Client: How can a small binder grip a site that mixes arginines and lysines with exposed tyrosines? The target is a CYTH domain-containing protein from Planctomycetota.

Target sequence: METTLHQQLKLVYADDPSQTEVVLGRYRIDAIRQDADRGPELVEVQCASLSAIRDKCRQLLKSHTLRVVKPIVIRTRIIKLAKRGGAVKSRRMSPKRGSVLDLFDEMIYFTRVFPHTNLTMDVPLLHVEQVRVPSKTKRRRSWHKDYQVEDVRLESIQETLEINEPADLLSLLNLPDGIQNFNTADLAAAIDRPRWHAQQIAYVLRKTGAIDQTGRNKAGVVYNRVA

Starting minibinder: MSKNEIITIRYPTKKGIETKKSKFSKVDQLIADLLEDFNEAVFNENYDEAEVLSEAVLKLIKKREKNASKEEKKVYKKIKKFAKEVRKDL

Predicted complex (target, then binder):
């Protein structure tokens, strides 16, 4: 079921409403717009996982210019309803905070798609509203949530990052200029993240061409930036 | 591409270099690519990447099983078993 957020983002990227949900061969394209430099540009908005559109994108890139929009939710306002279509019971800010670095969990699925001459990736950093309704199911033994997400709505776009080449991915880390020959523990410390997150980032950056393995020591694989 | 692939992974163990092979049918191309990267990581002893890739494969299969056909579920079950077995030997 399509969320309000997905609809809102399609309209942000379309030249007008008639340029959304366009059929192209066997594909349904979220939006089409005219790019000043590259002509017609297909737009695919993926609010969930890039894994769902990976094969579609690979096929489309063979003959089309494509902009993939992968939003990252930075802040969430939770709006609880008494029931579907009912009154608002409460509003609160979720304590969960997203990060631009969350993109790398999704980029794991795109390491053989990005980079590509025909591909641009947009990463809008979002503040959203998540509308919840009570769950119809009371299954304590299954540890199911006591609510269902009814909708997700756009509150604001903090900024939109444009990713065209592997160096753009690397720049998201804001690494100190002097860091060289680092393993994933060094990377984790430099970006203030758990090592598992640094491992994801290193894999993506290596596979896409932003960093290279330059050696190995007892602490693990050593990487360095590609010029 | 043929939906039947032989995935061969060679990896160091306490006993030396071991080889594990498995044949898969109807492998999703994304899953096949991730398994290829997993195989490369394991062979090159890049255990950081091997961990990332094994987790990604397992996580992806978990999501896809929800709407998979009976035949696809059989293939996913074999891939999960294969990935877990290789992961245990690392």
């Amino acid at each position: 079921m399509e969320t309000t957020l997905h609809q809102q983002l399609k309209l942000v990227y379309a030249d007008d409403p008639s340029q959304t949900e366009v059929v192209l061969g066997r594909y349904r394209i979220d939006a089409i717009r005219q790019d000043a430099d590259r002509g017609p540009e297909l737009v695919e908005v993926q609010c969930a996982s890039l894994s769902a559109i990976r094969d579609k994108c690979r096929q489309l890139l063979k003959s089309h210019t494509l902009r993939v929009v992968k939003p990252i939710v930075i802040r969430t306002r939770i709006i609880k309803l008494a029931k579907r279509g009912g009154a608002v019971k409460s509003r609160r800010m979720s304590p969960k905070r997203g990060s631009v670095l969350d993109l790398f969990d999704e980029m794991i699925y795109f390491t053989r798609v990005f980079p590509h001459t025909n591909l641009t990736m947009d990463v809008p950093l979002l503040h959203v509203e998540q509308v919840r309704v009570p769950s119809k199911t009371k299954r304590r033994r299954s540890w199911h949530k006591d609510y269902q997400v009814e909708d997700v709505r756009l509150e604001s776009i903090q900024e939109t990052l444009e990713i065209n080449e592997p160096a753009d991915l690397l720049s998201l880390l804001n690494l100190p200029d002097g860091i060289q020959n680092f393993n994933t523990a060094d990377l984790a410390a430099a970006i203030d993240r758990p090592r598992w997150h640094a491992q994801q980032i290193a894999y993506v950056l290596r596979k896409t061409g932003a960093i290279d393995q330059t050696g190995r020591n007892k602490a693990g694989v050593v990487y360095n930036r590609v010029a | 591409m043929s939906k039947n692939e032989i995935i061969t992974i060679r990896y160091p163990t306490k006993k030396g270099i071991e080889t594990k092979k498995s044949k898969f049918s109807k492998v999703d191309q994304l899953i096949a690519d991730l398994l290829e990267d997993f195989n490369e990581a394991v062979f090159n002893e890049n255990y950081d990447e091997a961990e990332v890739l094994s987790e990604a494969v397992l996580k992806l299969i978990k999501k896809r099983e929800k709407n998979a056909s009976k035949e696809e579920k059989k293939v996913y079950k074999k891939i999960k078993k294969f990935a877990k077995e290789v992961r245990k030997d690392l």

Consultant: Burying such a surface displaces water, so its polar groups need new partners. Structures and outcomes here are model predictions, and experiments might disagree.

Client: Taking the best design so far as each step's parent, do the binder mutations Asp33His, Glu40Met, Leu53Phe and Ala56Pro improve affinity?

Consultant: No, predicted affinity drops sharply. His33 still touches the target but gives up aspartate's salt bridges to target Arg54, Arg58 and Arg112. Pro56 reaches target Ile108, though proline may strain the binder's second helix.

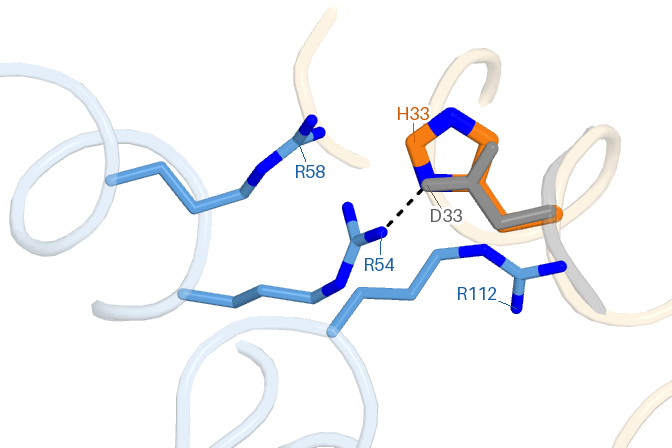
Asp33His beside target Arg54, Arg58 and Arg112, with the old side chain gray, the new orange and target residues blue. Throughout, dashed lines are the polar contacts of just the one model drawn; the discussion ignores those that don't recur across predictions.

Client: What happens with Asp37Gln, Asn44Thr and Asn46Ser?

Consultant: Predicted binding weakens. Gln37 keeps the hydrogen bond to target Tyr203 but, being neutral, loses the salt bridges to target Arg112 and Lys207. Thr44 drops a backbone hydrogen bond to target Arg216.

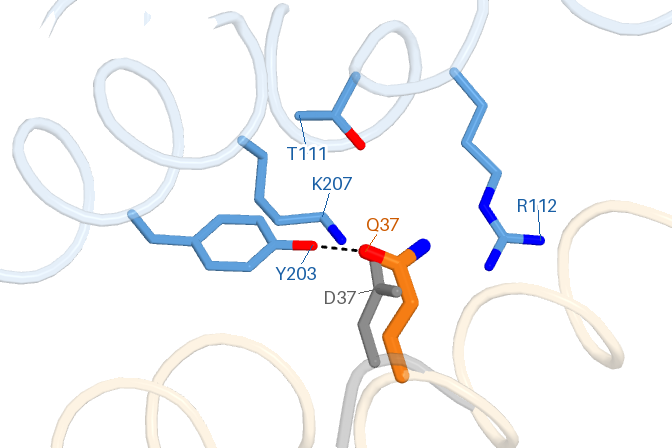
Asp37Gln with target Arg112, Tyr203 and Lys207.

Client: Do Glu45Asp, Asp48Glu, Glu49Ser and Leu53Tyr undermine the parent's binding?

Consultant: Yes, severely, in the prediction. Glu49 lay against target Tyr203 and paired with target Arg206; serine is short and uncharged. Glu48 finds target Arg195 but loses the hydrogen bond to target Gln199.

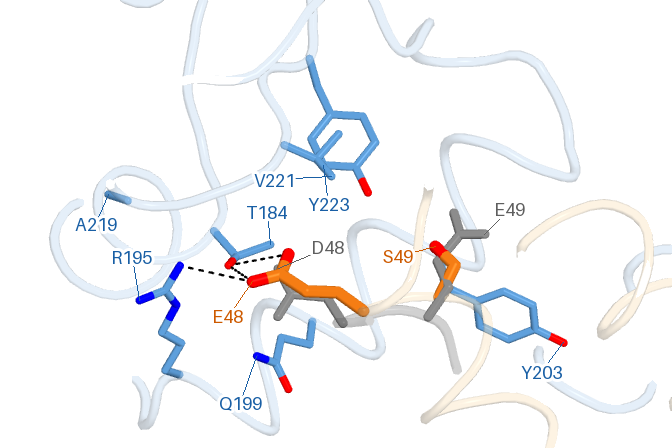
Asp48Glu and Glu49Ser with target Thr184, Arg195, Gln199 and Tyr203.

Client: Do Ile6Thr, Tyr47Asp and Ala56Val weaken or strengthen the grip?

Consultant: They strengthen the predicted grip, making this the new parent. Tyr47 had no lasting contact, whereas Asp47 forms a salt bridge with target Arg216. Val56 rests against target Ile108, which alanine only grazed. Either could help; Thr6 lies outside the interface.

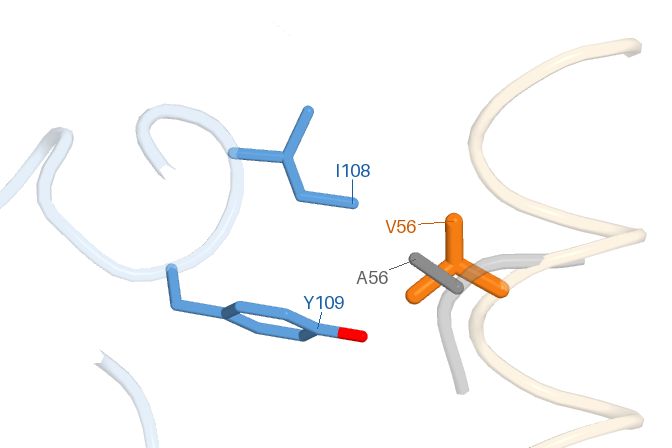
Ala56Val with target Ile108 and Tyr109.

Client: If we swap in Leu30Asp, Asp48Thr and Glu49Phe, does the binder hold differently?

Consultant: Yes, its modelled hold is far poorer, with no reliable placement. In the parent, Leu30 covers target Tyr109, Asp48 hydrogen-bonds to target Thr184, Gln199 and Tyr223, and Glu49 pairs with target Arg206. Disturbing all three may be too much.

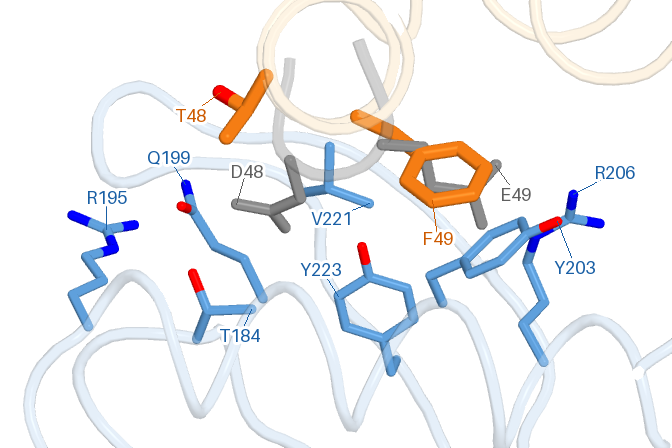
Asp48Thr and Glu49Phe laid onto the parent's pose, near target Thr184, Gln199 and Arg206.

Client: True or false: the Asp33Gln, Glu51Thr, Val52Gln variant binds less tightly than the parent.

Consultant: True, much less tightly by prediction, and it docks differently. None of the new residues keeps a stable contact. Gone are Asp33's salt bridges, Glu51's hydrogen bond to target Gln199, and Val52's packing against target Gln199 and Gln200.

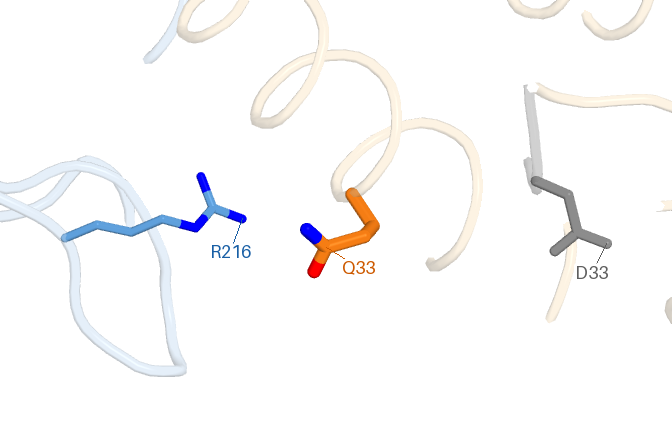
Asp33Gln near target Arg216, with the old binder laid onto the new pose.

Client: Could you tell me whether Phe24Ala, Val52Ile, Leu53Val and Ile79Val improve affinity?

Consultant: Yes, predicted affinity improves, and this becomes the parent. The larger Ile52 adds target Tyr203 to its contacts, while the smaller Val53 still touches that ring, suggesting a snugger fit. Binder Glu40 also gains a salt bridge to target Lys207. Positions 24 and 79 make no lasting target contact, and no mutation can be credited alone.

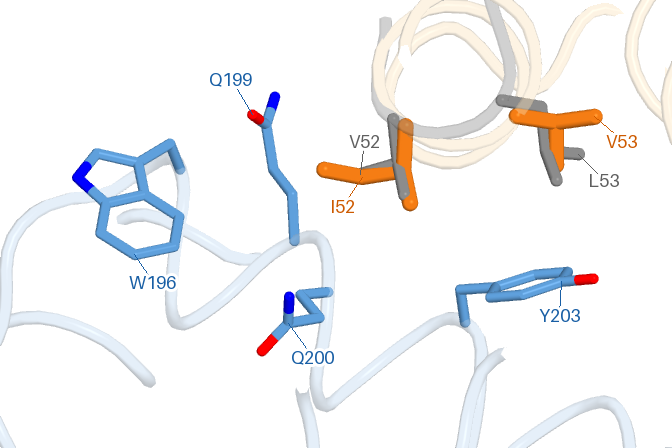
Val52Ile and Leu53Val with target Gln199, Gln200 and Tyr203.

Client: What if we go with Glu40Asn, Asn46Leu, Glu51Ser and Arg64Asp?

Consultant: Binding is expected to weaken. Asn40 loses the salt bridges to target Arg206 and Lys207. In the loop between the binder's first two helices, Leu46 cannot supply asparagine's hydrogen bonds to target Gln213 and Tyr223.

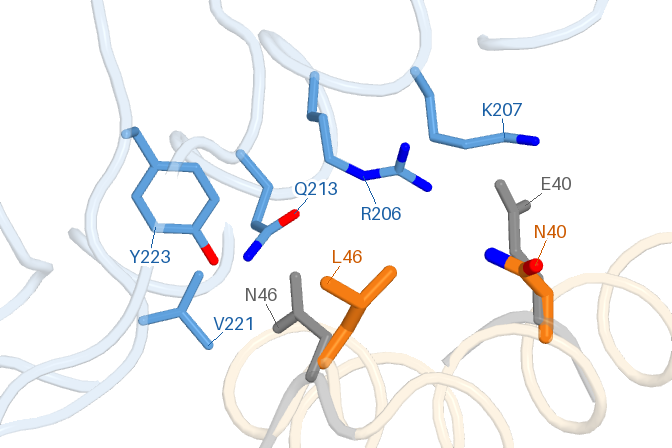
Asn46Leu and Glu40Asn with target Arg206, Lys207, Gln213 and Tyr223.

Client: Do Gln29Lys, Asn46Val, Leu60Glu and Arg64Glu undercut what the parent does well?

Consultant: Yes, predicted binding falls steeply. Val46 touches target Val221 but forfeits both hydrogen bonds. Glu60 gains one to target Tyr109, though putting a charge where leucine packed may carry a desolvation cost.

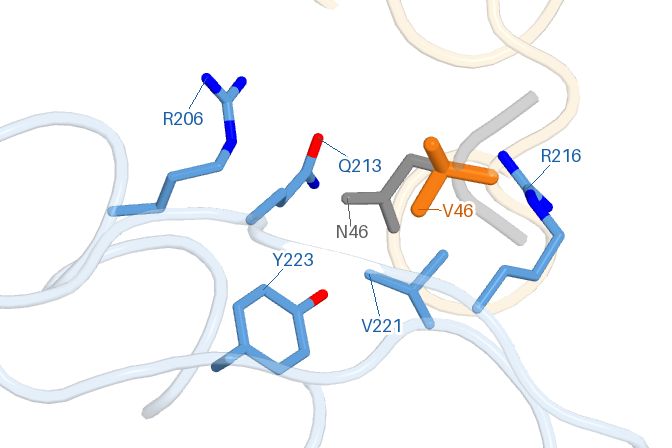
Asn46Val with target Gln213, Val221 and Tyr223.

Client: Is the grip stronger or weaker with Leu34Tyr, Asp37Tyr, Asn46Gln and Leu60Trp?

Consultant: Far weaker in the prediction, with no dependable docking arrangement. Tyr37 removes the charge that paired with target Arg112 and Lys207, and three new aromatic side chains may crowd the interface.

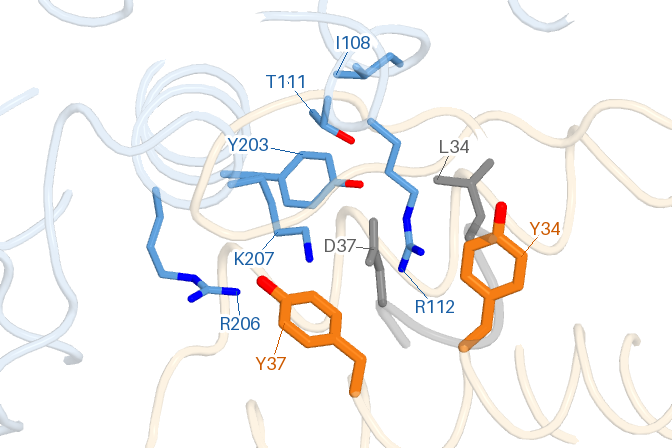
Asp37Tyr and Leu34Tyr laid onto the parent's pose, near target Ile108, Arg112, Tyr203 and Lys207.

Client: Does swapping in Lys3Trp, Leu30Trp and Glu40Trp change the hold?

Consultant: Yes, the computed hold loosens. Trp30 adds target Ser51 to leucine's contacts, but Trp40 merely leans on target Arg206, where glutamate made two salt bridges. Binder Val56 also loses target Ile108. Trp3 stays clear of the target.

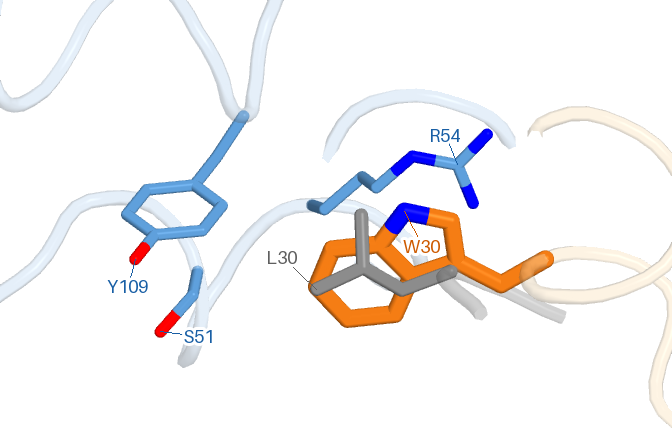
Leu30Trp with target Ser51, Arg54 and Tyr109.

Client: True or false: Gln29Asn, Asp33Gly, Asn46Ala and Val56Trp loosen binding.

Consultant: True, greatly, as modelled. Gly33 retains a backbone hydrogen bond to target Arg112 but no salt bridges, and Ala46 only skims its neighbors. Trp56 reaches target Tyr109, apparently without compensating.

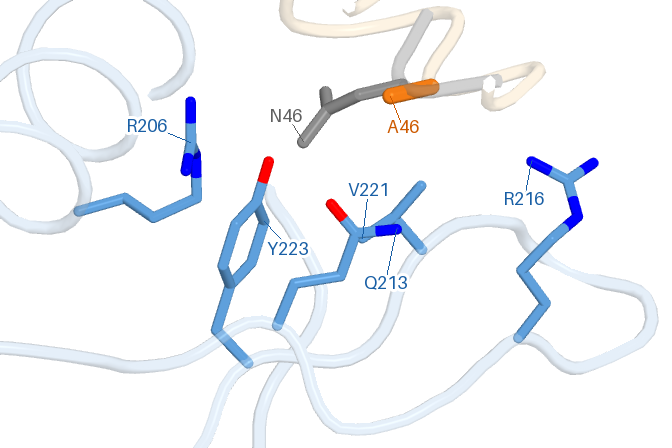
Asn46Ala with target Gln213, Arg216, Val221 and Tyr223.

Client: Does affinity improve with Leu34Trp, Glu36Met, Asn46Phe and Asp47Ser?

Consultant: No, predicted affinity falls a long way. Ser47 loses the salt bridge to target Arg216, and Phe46 trades hydrogen bonds for packing. Trp34 contacts target Ile108 and Tyr203 but may displace binder Asp37, which stops packing against target Tyr203 and Lys207.

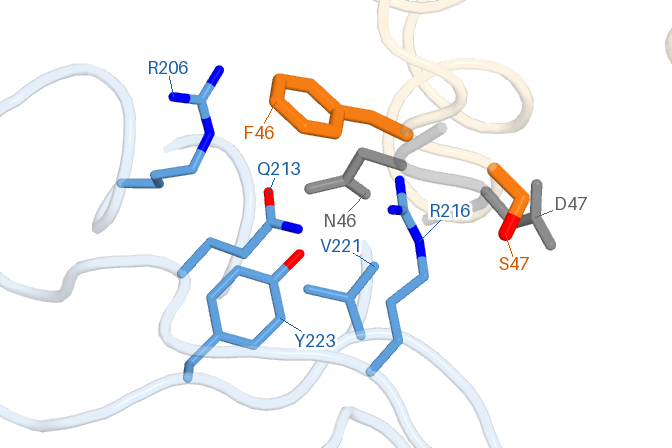
Asn46Phe and Asp47Ser with target Arg206, Gln213 and Arg216.

Client: What happens to binding with Asp33Trp, Glu49Gln and Val56Phe?

Consultant: It is predicted to weaken. Trp33 lies against the three target arginines, and Gln49 hydrogen-bonds to target Arg206, so contact survives without the charge pairing. Phe56 adds target Tyr109, seemingly too little to make up the difference.

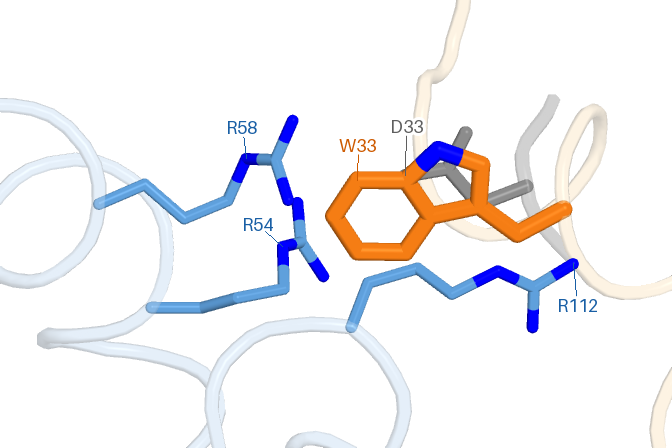
Asp33Trp with target Arg54, Arg58 and Arg112.

Client: Do Leu30Phe, Asp33Asn, Glu40Arg and Glu49Asp undermine the parent?

Consultant: Yes, heavily, by prediction. Asn33 resembles aspartate in shape but loses its salt bridges, while Arg40 brings positive charge near target Arg112 and Lys207. Phe30 and Asp49 largely preserve the old contacts, so charge is the likelier cause.

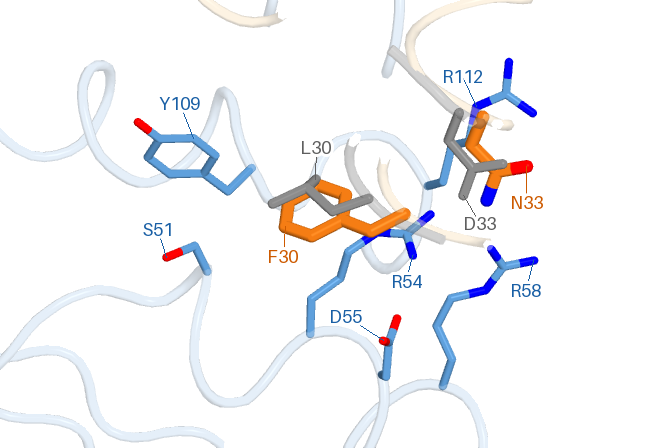
Asp33Asn and Leu30Phe with target Arg54, Arg58, Tyr109 and Arg112.

Client: Do Leu34Ala, Asp37Ser and Asn46Gln strengthen or weaken the grip?

Consultant: They weaken the predicted grip greatly, leaving the binder's position uncertain. Ser37 lacks the charge to pair with target Arg112 and Lys207. Leu34 scarcely touched the target, but shrinking it might loosen the binder's own core.

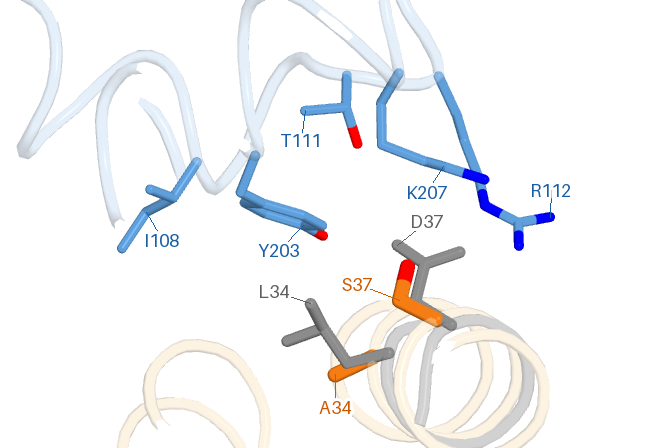
Asp37Ser and Leu34Ala laid onto the parent's pose, near target Arg112, Tyr203 and Lys207.

Client: Which design comes out best?

Consultant: The one carrying Ile6Thr, Phe24Ala, Tyr47Asp, Val52Ile, Leu53Val, Ala56Val and Ile79Val. It is predicted to bind better than the start, with a confidently modelled interface.

Final sequence: MSKNETITIRYPTKKGIETKKSKASKVDQLIADLLEDFNEAVFNENDDEAEIVSEVVLKLIKKREKNASKEEKKVYKKVKKFAKEVRKDL

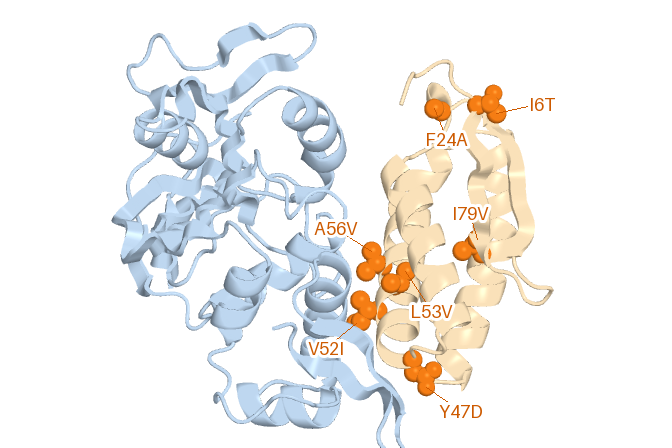
The final complex, with the target pale blue, the binder pale orange and side chains that differ from the start as orange spheres.

Client: So what does this target want?

Consultant: The predictions favor acidic side chains facing its positive charges: binder Asp33 for target Arg54, Arg58 and Arg112; Asp37 for Arg112 and Lys207; Glu40 for Arg206 and Lys207; Asp47 for Arg216; and Glu49 for Arg206. They also favor hydrogen bonding from binder Asn46 to target Gln213 and Tyr223, and from binder Asp48 and Glu51 to target Gln199.

For packing, they prefer modest aliphatic side chains: binder Leu30 and Leu60 on target Tyr109, Ile52 and Val53 on Tyr203, and Val56 on Ile108. Because mutations came in groups, each preference is an inference. Still, the predictions argue against neutralizing or reversing those acids, replacing binder Asn46, or adding bulky aromatics at the expense of salt bridges.